A two-helix minibinder against a Bacillales HTH crp-type protein

A methionine on one of the target's helices offers a flexible, hydrophobic side chain for a binder to enclose. The target is an HTH crp-type domain-containing protein from Bacillales, possibly represented by a single domain, and the binder has 74 residues. All structures and binding effects described here are computed, and only experiments could confirm them.

Target sequence: MKKGMVDTSVELKELLSIRHIVKTYNKDSYLFQEGDPIKGIYFIRTGKVQIGKVTPEGRELTLRICGRNQFVGEFTLFAESAKYMLDAKVMEDVECIKISVDDLEEELTHNAKLAVSFMKWMGINHQKTQTKFRDLLLHGKKGALYSTLIRMTNSYGVPNEKGTMIDMTLTNQELANFCGMTREVVNRLLSDLKKQNILSTVDGKMLIHDLDYLKDEINCENCPIAFCKID

Starting binder sequence: EFEELEEILKKFNKELDKLLKEGEEMLKKGEENKDDDEKAEKEAKYLMKAYEKLLKMMDEIILEYLFEFLRKRR

Co-folded model of the target and the binder:
Amino acid sequence: MKKGMVDTSVELKELLSIRHIVKTYNKDSYLFQEGDPIKGIYFIRTGKVQIGKVTPEGRELTLRICGRNQFVGEFTLFAESAKYMLDAKVMEDVECIKISVDDLEEELTHNAKLAVSFMKWMGINHQKTQTKFRDLLLHGKKGALYSTLIRMTNSYGVPNEKGTMIDMTLTNQELANFCGMTREVVNRLLSDLKKQNILSTVDGKMLIHDLDYLKDEINCENCPIAFCKID
Amino acid sequence: EFEELEEILKKFNKELDKLLKEGEEMLKKGEENKDDDEKAEKEAKYLMKAYEKLLKMMDEIILEYLFEFLRKRR
Repeated sequence: MKKGMVDTSVELKELLSIRHIVKTYNKDSYLFQEGDPIKGIYFIRTGKVQIGKVTPEGRELTLRICGRNQFVGEFTLFAESAKYMLDAKVMEDVECIKISVDDLEEELTHNAKLAVSFMKWMGINHQKTQTKFRDLLLHGKKGALYSTLIRMTNSYGVPNEKGTMIDMTLTNQELANFCGMTREVVNRLLSDLKKQNILSTVDGKMLIHDLDYLKDEINCENCPIAFCKID
Repeated sequence: EFEELEEILKKFNKELDKLLKEGEEMLKKGEENKDDDEKAEKEAKYLMKAYEKLLKMMDEIILEYLFEFLRKRR
């Protein structure tokens, strides 16, 4: 919980005092889609948003799932004809603050300290993308699934006596999109983990019984030192 | 292939760090001069544009490599 607050830097709280509007979005709608003109940046107050992209072959890839106290949007400030590169799909009904590009540019132009803080925040978001990319590539299909499950426990995990419950309902197709593989492969790998009692499904949510097994399968002793630094 | 991408990303990360340090130095000098002229605002805008452009280029490269890799993973 407190790590999420630290990820939203104190310096960036000033963005919330910029002129804005409050908007609501229903599940399965979009804050924006790839190709839309960039109109602003969003700050999520409640709900969850999936950030992703569709490949030319029609396969979906999910890069992140953002929730409360996180900014969502792409940054092409001070540029003409900028368009979103990714989709932002609503997973759980959203209430958010929307700050227009014009208002954001105006504030950043007259507040160099905030502009530098915004640069730092953009850099942090890029690091999240870069580390996700490395996780998907390093250890085959098992590594892609296991690293995704570990990230999910870090973001949305709730500990209990039997392990760590991922406090999020995902279909196997949605999980497959997150791992960059087919639903059939995800189903097979999940079945194998269930047979080993590494995880189970409780009320439509995954309960990770043995998180150390997942980490050990992709830990630094079996992977490049660069991967260990990502954790 | 992957090693080439990592070298490219290292170079881009170095450039990102340089731009961010320039922004921090700009803030330090602005506090000393206390001059709110258009010069400081133009420098901030320039740094933000350069930084943002570099980040977007890196994300595009990463996504292209990722999609190509996933297409080959059958």

The methionine, target M119, meets binder L20 from helix 1 and binder M48 and Y51 from helix 2. Farther along the site, target F133 and L137 form another hydrophobic patch. Every mutation below is in the binder, and each design is made from and compared with the baseline, the best design up to that point.

Design 1. L20->I underperforms the starting design in silico. In helix 1, leucine lies against target M119 and K120, whereas isoleucine keeps only K120. Binder L47 picks up M119, and binder L70 loses a backbone hydrogen bond to target R59. The two side chains are the same size, so branching nearer the backbone probably suits this spot less well.

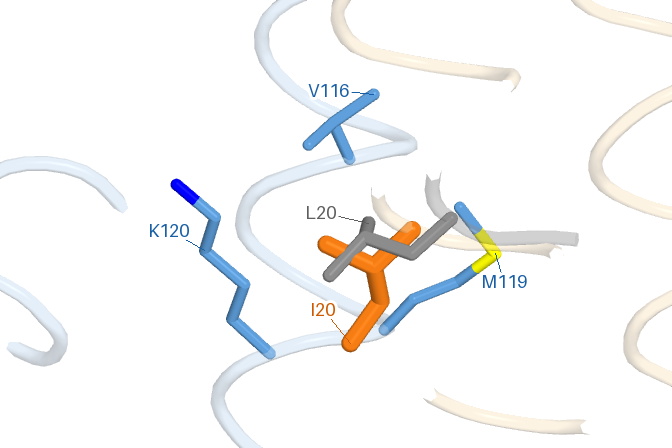
Close-up of L20->I with target V116, M119 and K120, showing the old side chain in gray, the new one in orange and target residues in blue. Throughout, dashed lines are the polar contacts of just the one model drawn; only those that persist from model to model count as bonds in the text.

Design 2. E41->A outperforms the baseline in silico and replaces it. The helix 2 glutamate rests on target T109 without forming a salt bridge, while alanine sits against target H110. Binder M48 also gains target M122. Removing a long, charged side chain may let this end of the helix settle closer.

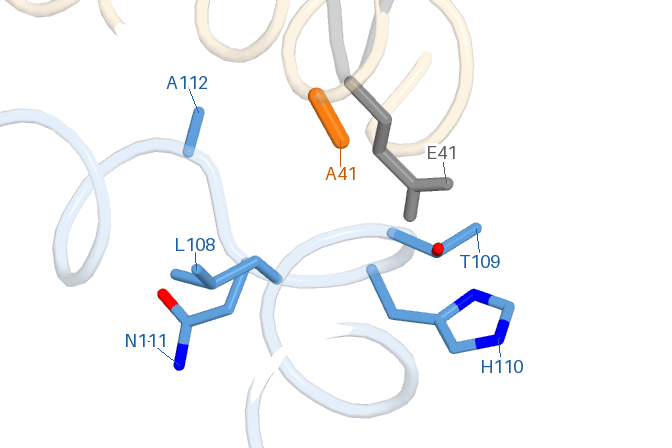
E41->A with target L108, T109, H110, N111 and A112, the old binder overlaid on the new pose.

Design 3. With R74->N, the design matches the baseline in silico, and the mutation is not kept. The terminal arginine lies against target R59, bringing like charges together. Asparagine preserves the contact without the charge, so any repulsion at this loop position appears to cost little.

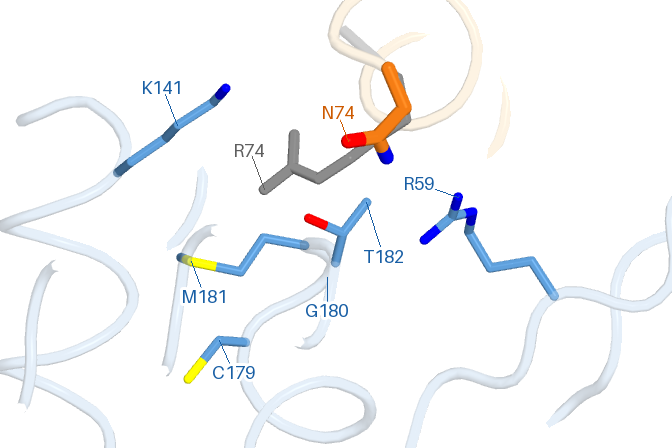
R74->N with target R59, K141 and C179 through T182.

Design 4. L20->A underperforms by a wide margin in silico. Alanine loses target K120 and only grazes M119, and a new contact between binder L55 and target G123 does not compensate. Together with the isoleucine result, this suggests that covering these long target side chains takes both the reach and the shape of leucine.

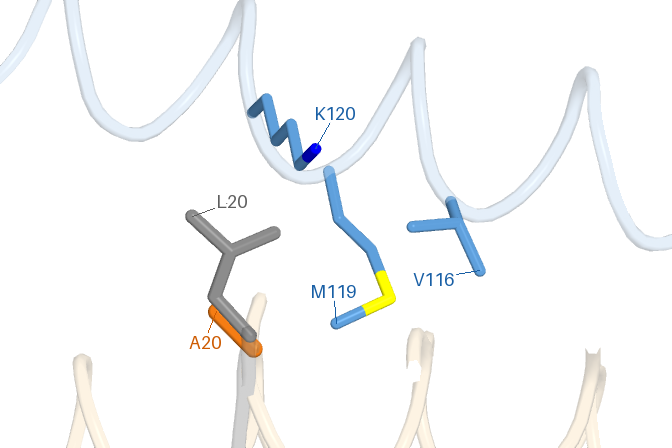
L20->A with target V116, M119 and K120.

Design 5. Y51->W also underperforms heavily in silico. This helix 2 tyrosine hydrogen-bonds to the backbone of target M119 and lies across M119, M122 and G123. Tryptophan retains the hydrogen bond and the methionines but loses G123, and binder A41 and A44 come away from target H110 and A112. The larger ring plausibly props the helix away from the surface.

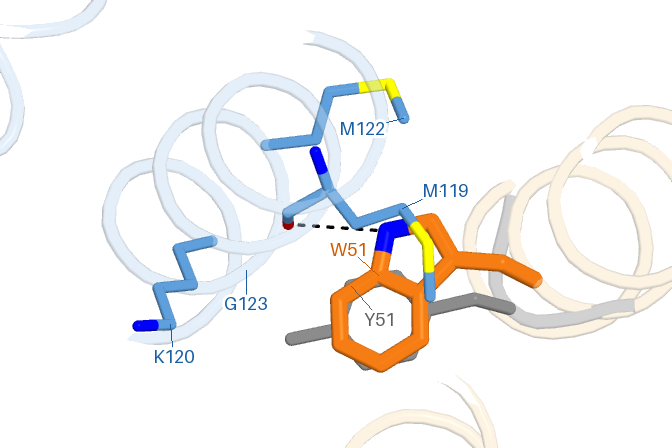
Y51->W with target M119, K120, M122 and G123.

Design 6. In silico, L47->V + Y51->R + F67->Y severely underperforms the baseline. No reliable pose is predicted, so the new contacts are unknown. In the baseline, binder L47 and Y51 touch target M119, and F67 touches target K53 and L61. Shortening one side chain and charging another beside the methionine could be costly, but no single mutation can be blamed.

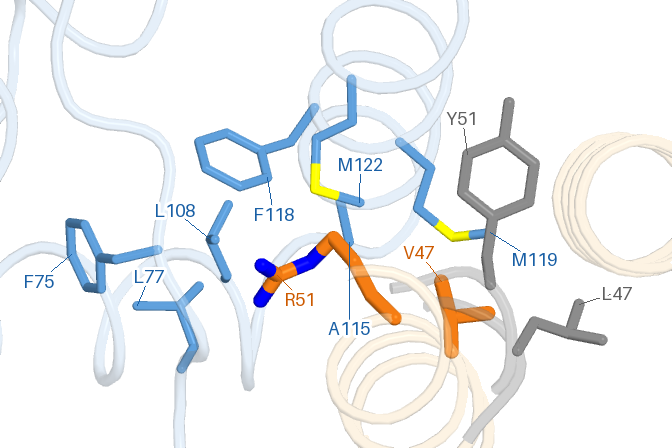
Y51->R and L47->V with target F75, L77, L108, A115, F118, M119 and M122.

Design 7. The combination L47->W + M48->I + Y51->E greatly underperforms in silico. Its placement on the target is uncertain. All three original residues touch target M119, and M48 also reaches among target L77, L108, A115, F118 and M122. Added bulk, a stiffer side chain and a negative charge might each disrupt this hydrophobic cluster, though their effects cannot be separated.

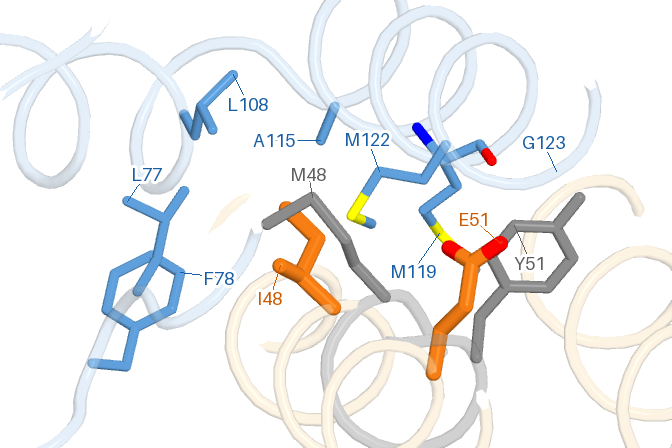
M48->I and Y51->E with target L77, F78, L108, A115, M119, M122 and G123.

Design 8. A44->G + L47->F + R74->K markedly underperforms the baseline in silico. Position 44 loses target A112, position 47 loses target M119, and the lysine leaves target R59 to brush K141. Binder L27 also loses target K113 and V116. Since position 74 tolerates asparagine, the helix 2 mutations are likelier causes, and glycine may additionally loosen the helix.

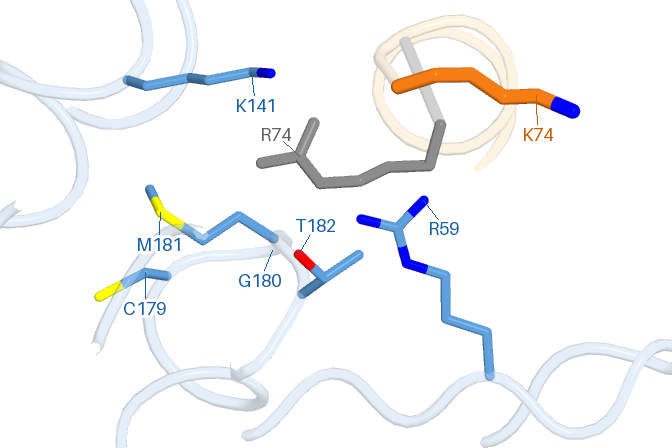
R74->K with target R59, K141 and C179 through T182.

Design 9. R71->V performs about as well as the baseline in silico and is not adopted. Near the end of helix 2, the arginine forms a salt bridge with target E57, whereas valine scarcely reaches target E57 or R59. Binder L66 gains target L137. The salt bridge seems dispensable, perhaps because water competes for such peripheral charges.

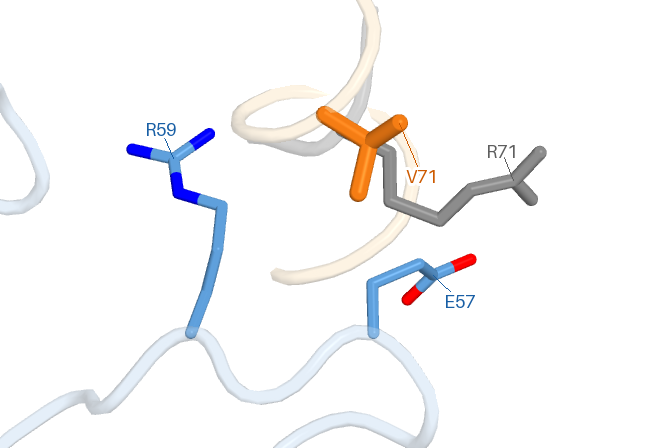
R71->V with target E57 and R59.

Design 10. K53->L outperforms in silico and becomes the baseline. Neither side chain at this helix 2 position holds a steady contact with the target. Nearby, binder M48 gains target F75, and binder E52 gains a hydrogen bond to target T76. The benefit may be indirect, with leucine steadying the helix beside this target loop, but the contacts do not establish a cause.

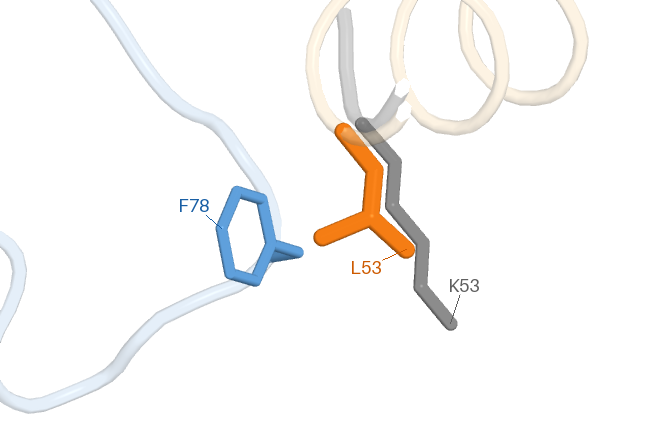
K53->L with target F78.

Design 11. R73->Y underperforms the baseline by a large margin in silico. At the end of helix 2, arginine hydrogen-bonds to the backbone of target L136 and rests on target K141. Tyrosine makes no lasting contact, and distant binder L27 and L47 lose target V116 and M119. The long, flexible hydrogen-bond donor probably anchors this end in a way the ring cannot.

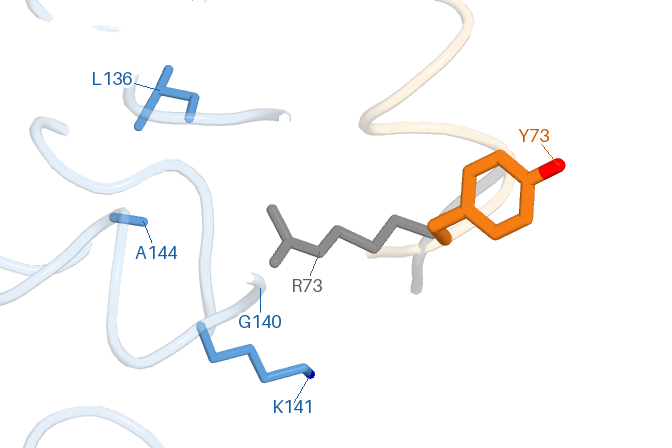
R73->Y with target L136, G140, K141 and A144.

Design 12. In silico, E6->S underperforms the baseline. The helix 1 glutamate forms a salt bridge with target R134, which the short, neutral serine cannot replace. The hydrogen bond from binder E52 to target T76 also disappears. Unlike the pair at position 71, this one appears useful, possibly because it borders the hydrophobic patch around target F133.

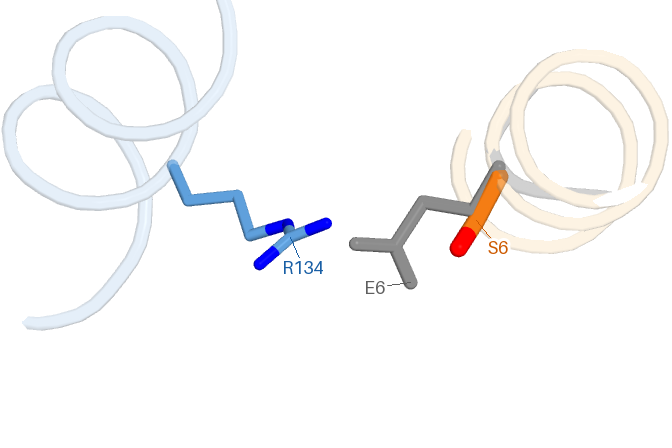
E6->S with target R134.

Design 13. L16->M + L20->W + Y65->M drastically underperforms in silico, with no dependable pose. In the baseline, binder L16 only skims target H126, L20 covers target M119 and K120, and Y65 lies on target F133 and L137. Given the sensitivity of position 20, tryptophan is a reasonable suspect, although losing the aromatic ring at 65 may also matter.

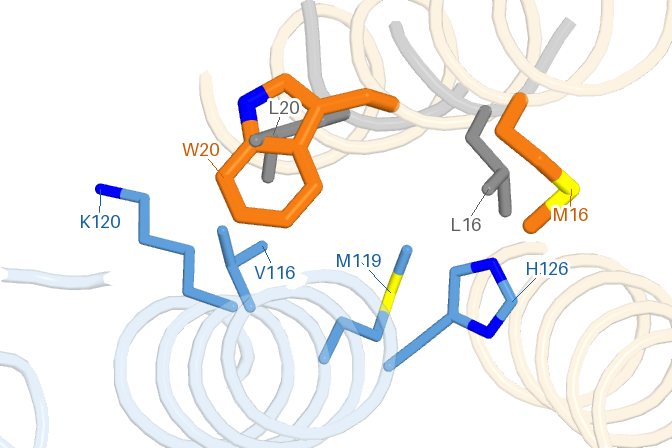
L20->W and L16->M with target V116, M119, K120 and H126.

Design 14. Y51->W + I62->K + R74->I strongly underperforms the baseline in silico. The complex cannot be modelled with confidence. Y51->W is damaging even alone, and lysine puts a charge where isoleucine meets target Q130 and F133, which may add to the loss. The effect of replacing the arginine beside target R59 is unresolved.

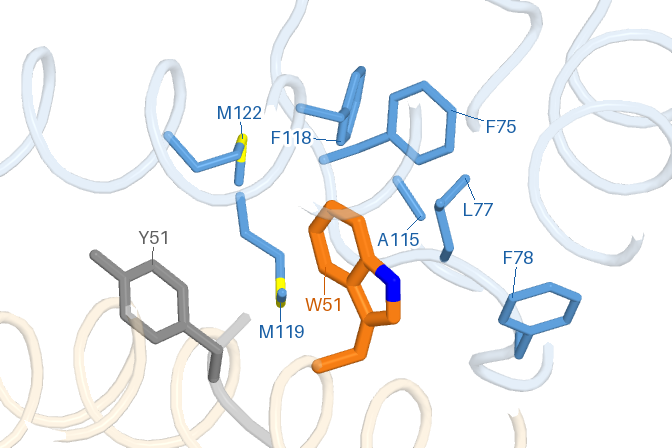
Y51->W with target F75, L77, F78, A115, F118, M119 and M122.

Design 15. With A41->K, the design underperforms sharply in silico. Alanine fits against target H110 and A112, but lysine makes only glancing contact with T109 and H110. Binder L27, A44 and L47 lose target V116, A112 and M119, respectively. Because alanine does better than both glutamate and lysine, small size seems more important here than the sign of the charge.

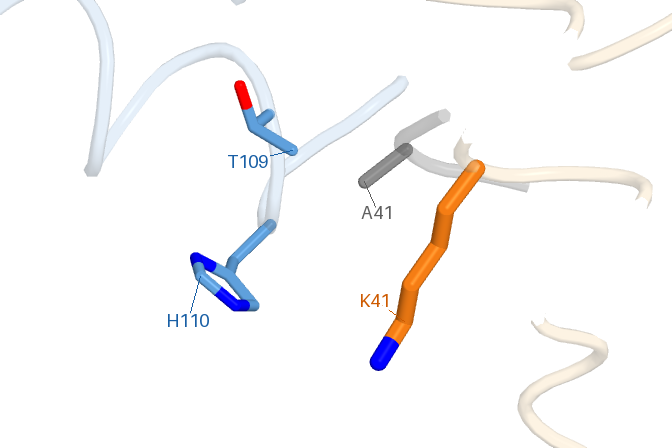
A41->K with target T109 and H110, the old binder overlaid on the new pose.

Design 16. R71->K is on a par with the baseline in silico, which therefore stands. The arginine now only brushes target R59, and lysine similarly brushes target E57. Binder M48, E52 and L55 rearrange their contacts along the loop from target F75 to F78. As with valine, the identity of residue 71 appears to matter little.

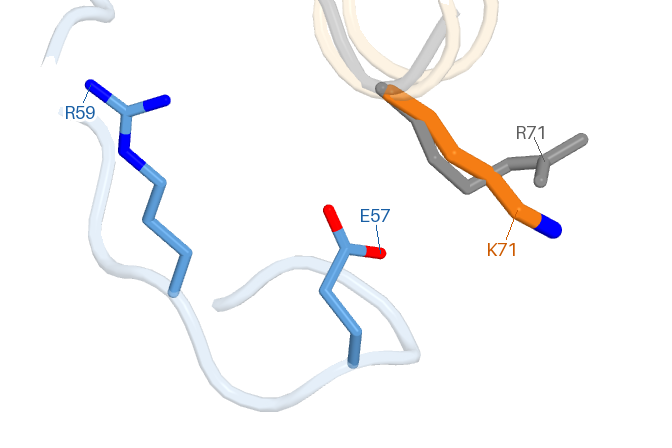
R71->K with target E57 and R59.

Design 17. M26->V + E31->K + I62->M outperforms the baseline in silico and is carried forward. In helix 1, position 26 gives up a faint contact with target A112, and position 31 has no steady contact before or after. Methionine at 62 keeps target Q130 and F133 and adds H126, while binder E52 gains a hydrogen bond to the backbone of target F75. Some contacts lapse, including binder M48 with target M122. The methionine's reach is a plausible explanation, but none of these mutations is tested alone.

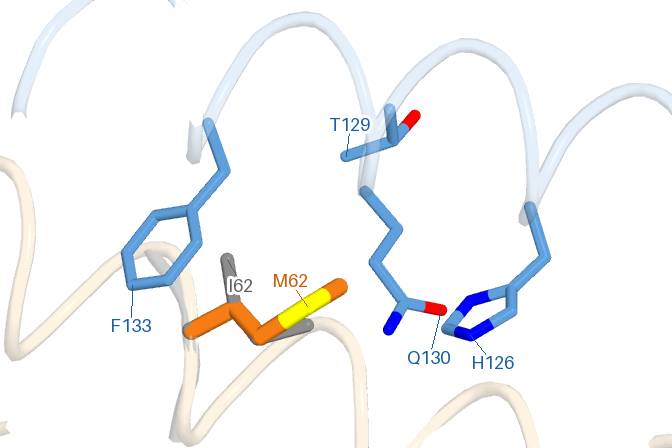
I62->M with target H126, T129, Q130 and F133.

Design 17 is the best overall, carrying M26->V + E31->K + E41->A + K53->L + I62->M. It far outperforms the starting design in silico, and its interface is predicted with confidence. In this model, binder L53 does rest on target F78.

Final binder sequence: EFEELEEILKKFNKELDKLLKEGEEVLKKGKENKDDDEKAAKEAKYLMKAYELLLKMMDEIMLEYLFEFLRKRR

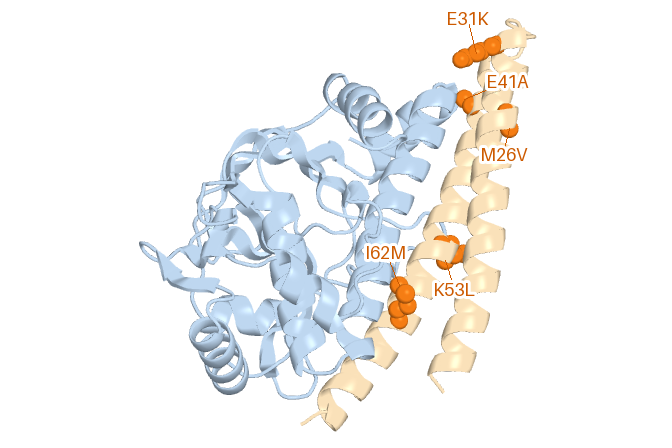
The final complex, with the target in pale blue, the binder in pale orange and side chains that differ from the start as orange spheres.

Against this target, the predictions favor a close hydrophobic fit around target M119, supplied by binder L20 and Y51 and supported, less certainly, by L47 and M48. They favor a small residue at binder position 41, beside target H110 and A112, and leucine over lysine at 53. Around target F133 and L137, the modelled interface uses nonpolar or aromatic binder side chains at 2, 5, 62, 65, 66 and 69, although none is tested individually.

Among polar contacts, the predictions favor binder E6 for target R134 and binder R73 for the backbone of target L136, while positions 71 and 74 tolerate the single substitutions tried. They argue against shrinking or reshaping L20, enlarging Y51, placing a long charged residue at 41, and giving up the polar anchors at 6 and 73.